Mutating a minibinder against a Peptidase M15A domain protein

The target is the Peptidase M15A C-terminal domain-containing protein from Betaproteobacteria.

Target sequence: MTPRKPVPALLLRDYYMGRDKLYRSELTRELRANARDTLRRVNRLLRRAGMMRKVSSGWRPAAINAGVPGAAKGSRHLTCLAIDLEDRDGALDAWCLAHLDVLETLGLWLENPQATIGWCHLQTRPPRSGSRVFMP

Starting binder sequence: MEKLYKKLAKEADEEMKELGMKKKARKRFAKMLKGLYKALKKALPDDEEGLKEFAFLVENIKKNYIKYYFEYEAYLAQ

Predicted starting complex, target first:
């Protein structure tokens, strides 16, 4: 039996990316609770996958979201309900596609990997379609 | 496990080509599978059961990747 290597947990500071200091008035108690819950679910996923990933986008305050080309007005990043993880080779997206049952158990939805080349987008609320893997 | 990975990667690409999937999407799948293979060969036992599990996972990834490729193509066309 091969011992599993530890996977360091993502921290709130990784998720906020310094924006919690720059945009403090927008980061309500509710959003902080959302962020903790999002990281809890995502850290469980990463541990099961045995993968380390960097946060490429976490909480997006309104000003940050407005500056992102193509970002939705109602982006789940605005309310700390979504995370983008660097996934340059796509291995995390691939792992998720093989383990949609794990995503369901953890309450995570995956944006279609065809739309997220280079990153993996996960969120804690169902998309409008309700589909586990959803369109942008 | 390397021999199985190479076989399955080749078969998946041939299937995707026959289905008419674009070259860029097929190259993307090959890259994803390579990354996953590297991660899984460290986690799975190097025996018959590990090979079966690897093949099962690759089949699931392939099926879902193909499904979501065509769903995305349809989404873009509307």
């Amino acid at each position: 039996m091969t011992p599993r290597k530890p996977v360091p947990a993502l921290l709130l500071r990784d998720y906020y990316m310094g924006r919690d200091k720059l945009y403090r008035s927008e980061l309500t108690r509710e959003l902080r609770a959302n962020a903790r819950d999002t990281l809890r679910r995502v850290n469980r996923l990463l541990r099961r996958a045995g993968m380390m990933r960097k946060v490429s986008s976490g909480w997006r305050p309104a000003a940050i979201n407005a500056g992102v080309p193509g970002a939705a007005k109602g982006s789940r990043h605005l309310t700390c309900l979504a995370i983008d993880l660097e996934d340059r080779d796509g291995a995390l997206d691939a792992w998720c596609l093989a383990h949609l049952d794990v995503l369901e158990t953890l309450g995570l939805w995956l944006e279609n990997p065809q739309a997220t080349i280079g990153w993996c987008h996960l969120q804690t609320r169902p998309p409008r379609s309700g589909s586990r893997v959803f369109m942008p | 496990m390397e021999k199985l990975y190479k076989k399955l990667a080749k078969e998946a690409d041939e299937e995707m080509k026959e289905l008419g999937m674009k070259k860029k999407a097929r190259k993307r799948f090959a890259k994803m599978l390579k990354g996953l293979y590297k991660a899984l060969k460290k986690a799975l036992p190097d025996d018959e059961e590990g090979l079966k599990e690897f093949a099962f996972l690759v089949e699931n990834i392939k099926k879902n990747y193909i499904k979501y490729y065509f769903e995305y193509e349809a989404y873009l066309a509307q």

All structures here are predicted, and every binding outcome is inferred from them rather than measured.

1. Q: Might the binder mutant L57→T be expected to bind the target more poorly than the starting design? A: No; it is predicted to bind better. On the binder's third helix, leucine and threonine alike only graze target A98 and H99, so the contacts do not explain the gain. A smaller, more polar side chain may suit a spot that offers leucine little burial. This mutant becomes the baseline, on which further mutations are made.

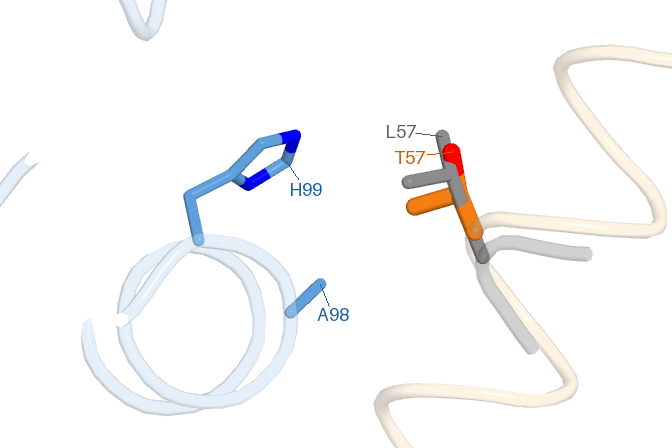
L57→T beside target A98 and H99, with the old side chain in gray, the new one in orange and the target's residues in blue. Throughout, dashed lines are the polar contacts of just the one model drawn; the text counts only contacts that most of the models share.

2. Q: Does Y68→M reduce the binder's predicted affinity for the target? A: Yes, it seems to decrease. Binder Y68, on helix 3, rests against target L97 and V133 and makes a backbone hydrogen bond to target N112. Methionine keeps the bond and the V133 contact but no longer reaches L97. Its flexible chain may take up room without packing well enough to compensate. The baseline keeps Y68.

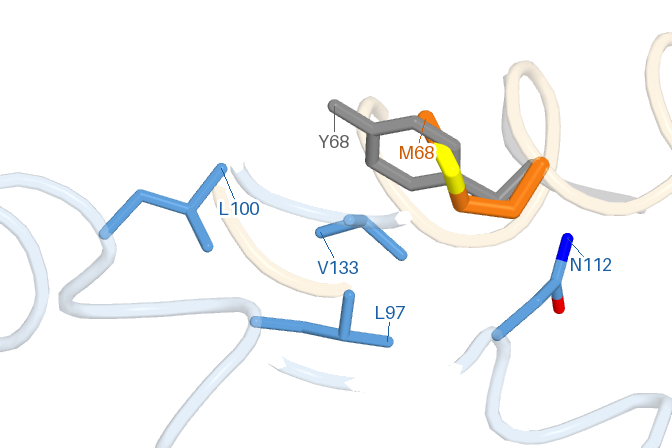
Y68→M with target L97, L100, N112 and V133.

3. Q: Should I expect I61→R to boost binding? A: No, expect a steep decline. Binder I61, on helix 3, lies against A94 and A98 of a target helix. The mutant cannot be placed reliably on the target, so its contacts are unknown. A likely reason for the loss is that the alanine methyl groups form a nonpolar surface, with nothing to offset burying a long, charged side chain. The mutation is dropped.

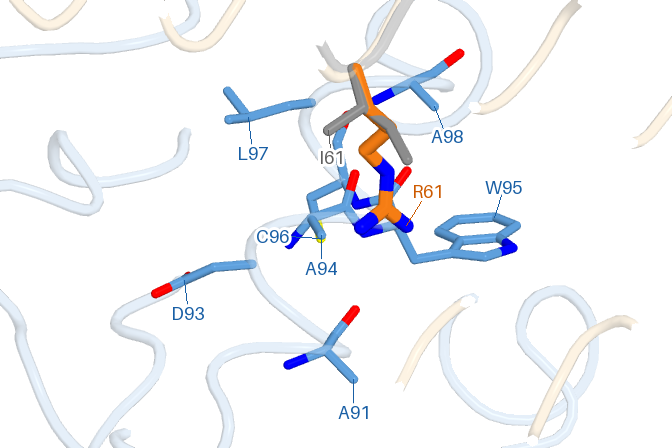
I61→R superimposed on the baseline's pose, with target residues including A94, W95, L97 and A98.

4. Q: Should E71→Q be avoided? A: Not necessarily; it is predicted to be neutral. Binder E71, on helix 3, only brushes target M135, whereas glutamine settles against it. Neither removing the negative charge nor making this closer contact brings a clear benefit, and the baseline retains E71.

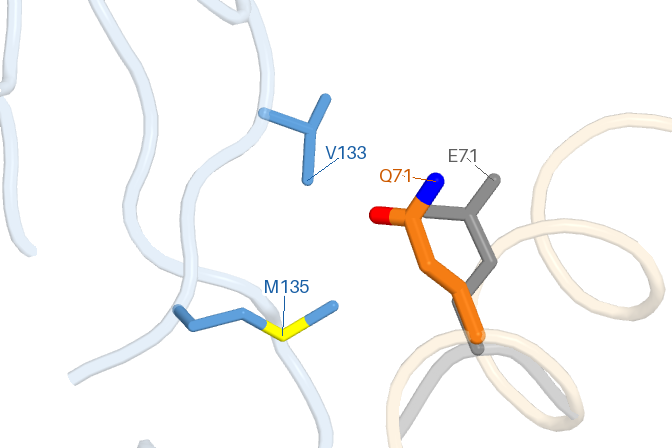
E71→Q near target V133 and M135.

5. Q: Does N64→Y weaken or strengthen the binder's modelled association with the target? A: It weakens it greatly. Binder N64, on helix 3, touches target L97 and hydrogen bonds to its backbone. Tyrosine contacts target L97 and L100 but loses the bond, and neighbouring binder Y65 also loses its contact with L97. The short amide probably reaches the backbone at a spacing that a bulky ring cannot preserve. N64 stays.

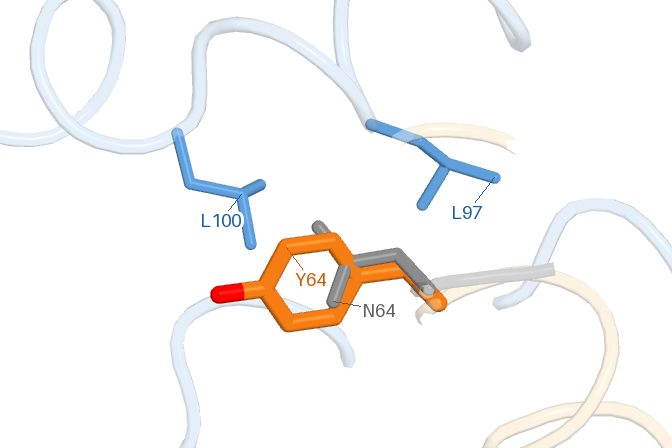
N64→Y alongside target L97 and L100.

6. Q: Might the L36→M mutant be expected to bind more poorly? A: No; predicted binding is similar. Binder L36, on helix 2, meets the ring of target W95. Methionine keeps that contact and extends to target A91 and A94. Either hydrophobic side chain appears adequate, and the extra reach earns nothing evident. The baseline keeps L36.

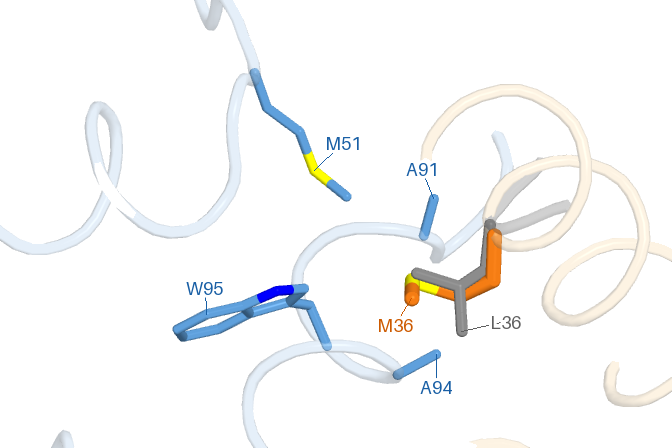
L36→M among target M51, A91, A94 and W95.

7. Q: Does N60→S reduce the binder's affinity for the target? A: No, computed affinity seems steady. Binder N60, on helix 3, sits against target A98, and serine does the same. A shorter polar side chain seems sufficient for this contact but offers no advantage, so N60 remains.

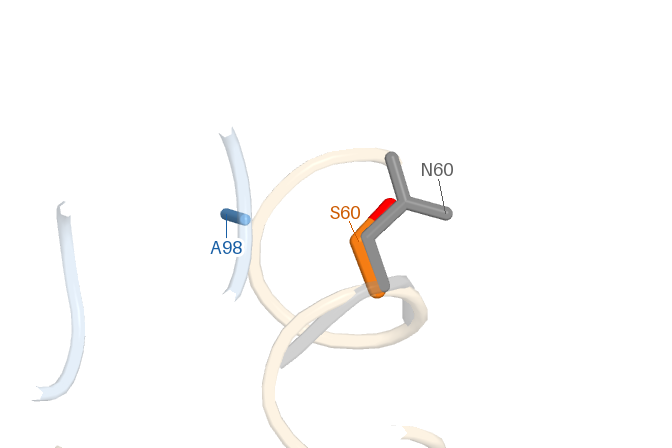
N60→S next to target A98.

8. Q: Should I expect Y68→I to boost binding? A: No, expect little change. Isoleucine preserves tyrosine's contact with target L97 and the backbone hydrogen bond to target N112. It gives up target V133 and instead lies against the target loop at N112, P113 and Q114. These changes may balance out, whereas methionine loses L97 with nothing in return. The baseline is unchanged.

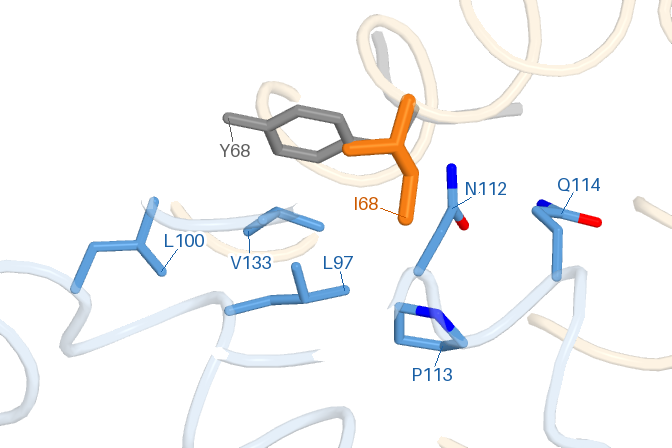
Y68→I with target L97, N112, P113, Q114 and V133.

9. Q: Should Y68→G be avoided? A: No, it is predicted to boost binding. Glycine gives up tyrosine's packing against target L97 and V133, leaving only the backbone hydrogen bond to target N112. Lost contacts cannot explain a gain, and glycine usually costs a helix some stability. One possibility is that removing the side chain lets helix 3 sit more comfortably against the target loop than tyrosine, methionine or isoleucine allows. G68 joins T57 in the baseline.

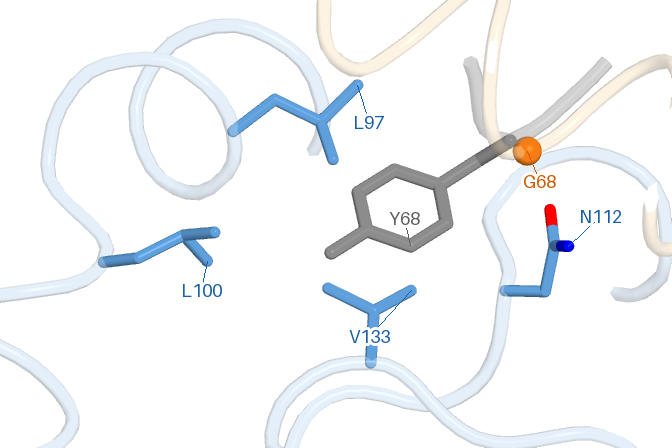
Y68→G with target L97, L100, N112 and V133.

10. Q: Does T57→F weaken or strengthen the binder's association with the target? A: It is predicted to weaken it. Where threonine only skims target A98 and H99, phenylalanine presses against both, and binder L36 gains a contact with target A94. More contact is therefore no guarantee of a better design. Since leucine also fares worse than threonine, position 57 seems ill suited to large hydrophobic side chains. T57 stays.

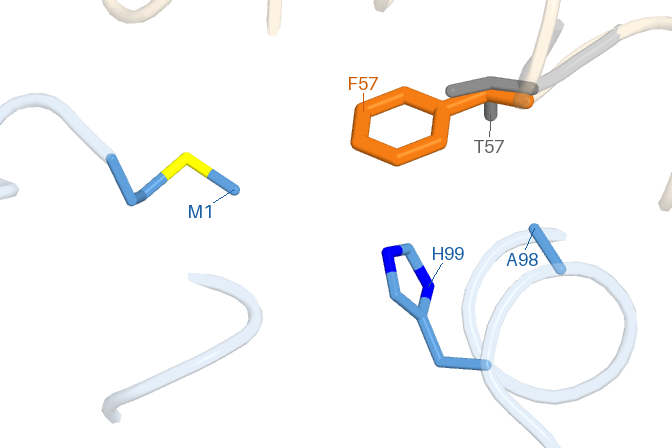
T57→F near target M1, A98 and H99.

11. Q: Might the Y72→M mutant be expected to bind the target more poorly? A: No; similar binding is expected. Binder Y72, late in helix 3, covers target Q114, A115 and P136. Methionine keeps these contacts and adds target N112 and M135, while the salt bridge between binder R28 and target D93 disappears. The gains and the loss may cancel, and an aromatic ring seems dispensable here. The baseline retains Y72.

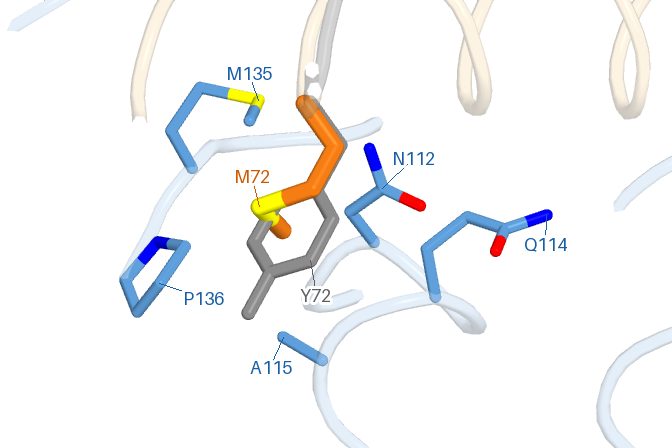
Y72→M among target N112, Q114, A115, M135 and P136.

12. Q: Does T57→S reduce the binder's predicted affinity? A: No, it seems to hold steady. Serine, like threonine, makes only glancing contact with target A98 and H99, and binder L36 picks up target A94. Threonine's methyl group appears unnecessary, which fits a preference for a small polar residue at this position. The baseline continues with T57.

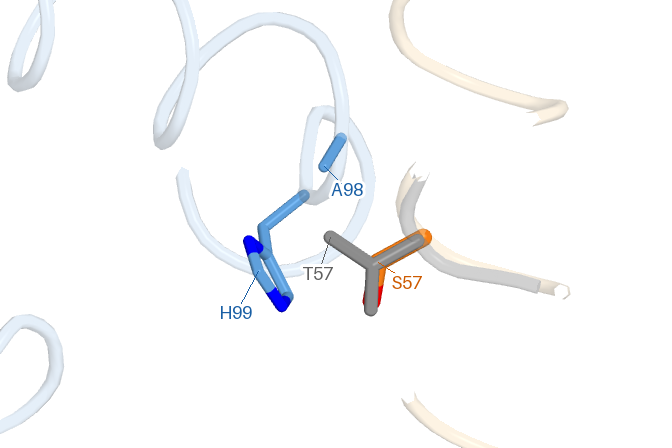
T57→S beside target A98 and H99.

13. Q: Should I expect R28→W to boost binding? A: No, expect about the same. Binder R28, on helix 2, forms a salt bridge with target D93, hydrogen bonds to the backbone of target P113 and leans on target I117. Tryptophan loses the salt bridge, keeps the other interactions and adds target G90. Elsewhere, binder M32, L36 and I61 gain contacts with target P113, A94 and L97, respectively. Broader packing plausibly makes up for the missing charge pair. R28 is kept.

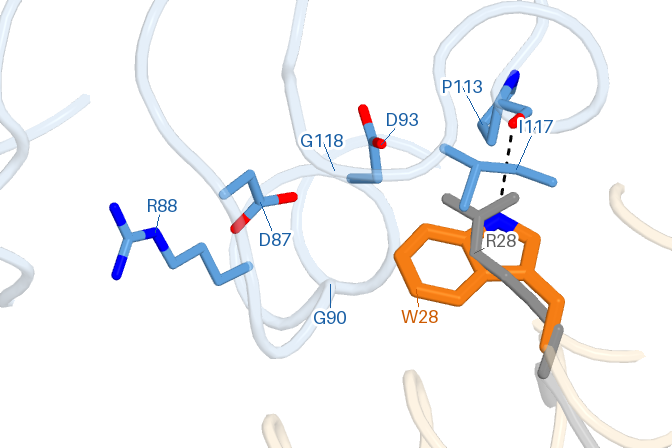
R28→W with target residues including G90, D93, P113 and I117.

14. Q: Should M32→S be avoided? A: Not necessarily; its computed effect is neutral. Binder M32, on helix 2, lies across target G90, D93 and A94. Serine packs only against G90 but hydrogen bonds to the backbone of target D89 and G90, including a link between its own backbone and that of D89. Binder R28 loses its salt bridge with target D93. Polar bonds to the loop appear to substitute for what is lost. M32 remains in the baseline.

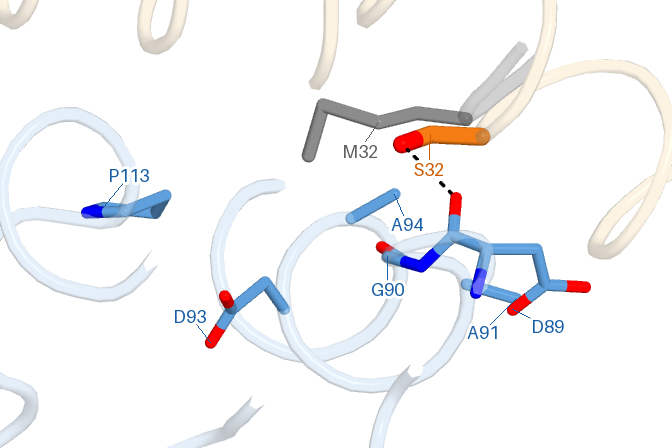
M32→S with target residues including D89, G90, D93 and A94.

15. Q: Does K31→R weaken or strengthen the modelled association? A: It does neither. Binder K31, on helix 2, rests against target D89, and so does arginine. Both are long and positively charged, which probably makes them interchangeable beside this acidic loop residue. The baseline keeps K31.

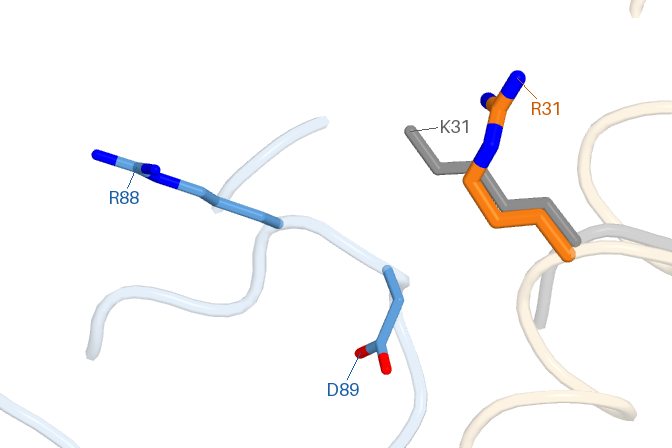
K31→R next to target R88 and D89.

16. Q: Might the I61→F mutant be expected to bind the target more poorly? A: No; better binding is predicted. Phenylalanine keeps isoleucine's contacts with target A94 and A98 and also reaches target L97. In addition, binder L36 meets target A94, and binder N60 gains a hydrogen bond to the backbone of target A98. A broad nonpolar ring probably covers this hydrophobic helix face more fully, consistent with the poor result for charged arginine. F61 enters the baseline with T57 and G68.

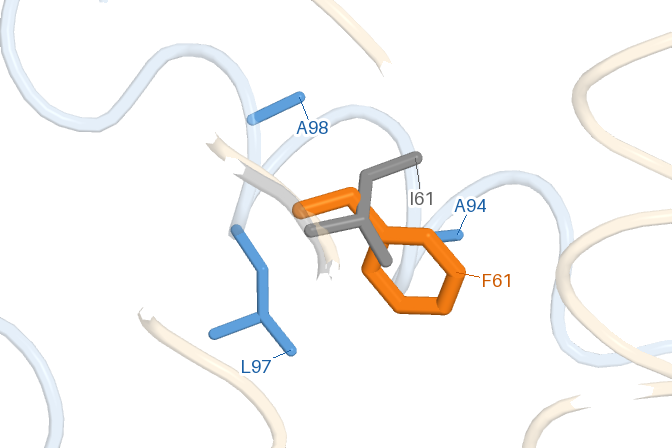
I61→F alongside target A94, L97 and A98.

17. Q: Does E53→Y reduce the binder's affinity for the target? A: No, predicted affinity seems steady. Binder E53, on helix 3, contacts target M1. Tyrosine does too, and adds a hydrogen bond to target H99. That bond may be worth little if it merely replaces bonds to water. The mutation is not carried forward.

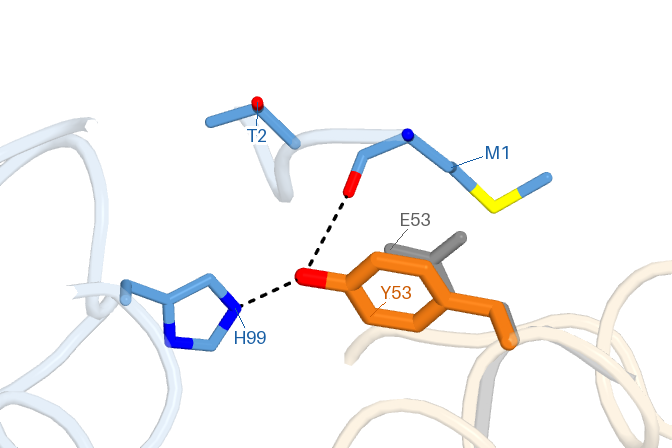
E53→Y near target M1, T2 and H99.

18. Q: Should I expect N60→D to boost binding? A: No, expect no real change. In this baseline, binder N60 both touches target A98 and hydrogen bonds to its backbone. Aspartate, which lacks the amide donor, keeps the contact and loses the bond. The bond therefore seems to contribute little, in keeping with the neutral result for serine. N60 stays.

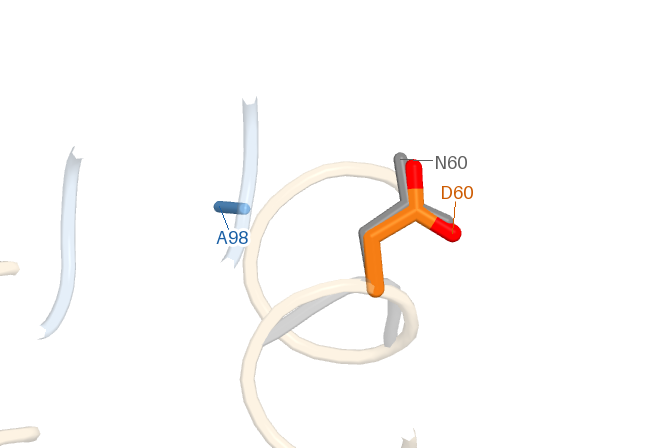
N60→D beside target A98.

The best design overall is L57→T + I61→F + Y68→G. It is predicted to bind far better than the starting design, and its interface is modelled with confidence.

Final binder sequence: MEKLYKKLAKEADEEMKELGMKKKARKRFAKMLKGLYKALKKALPDDEEGLKEFAFTVENFKKNYIKGYFEYEAYLAQ

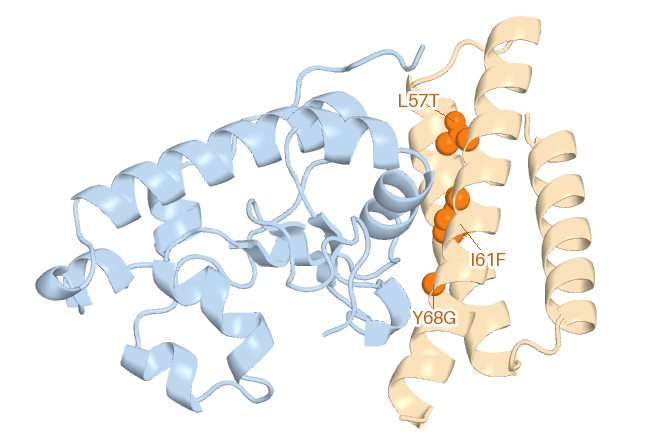
The whole final complex, with the target in pale blue, the binder in pale orange and the side chains that differ from the start as orange spheres.

The predictions favor a binder whose third helix covers the target's nonpolar A94, L97 and A98 surface. Binder position 61 does best with phenylalanine, less well with isoleucine and very poorly with arginine. Position 64 favors asparagine, which bonds to the backbone of target L97, far above bulky tyrosine. Nearby, small residues are preferred: threonine or serine at binder position 57, and glycine at 68, where the backbone bond to target N112 persists without a side chain.

Around this centre, binder R28, K31, M32 and L36 meet the target's D89 to W95 stretch and I117, while binder E71 and Y72 meet the loops bearing target Q114 and M135. Each tolerates the replacement tried, as do binder E53 and N60. Binder Y65, Y69 and Y75 also contact the target, but their importance is untested. The predictions argue against arginine at binder position 61, a large ring at 64, large hydrophobic residues at 57 and methionine at 68, and against assuming that an added contact is an improvement.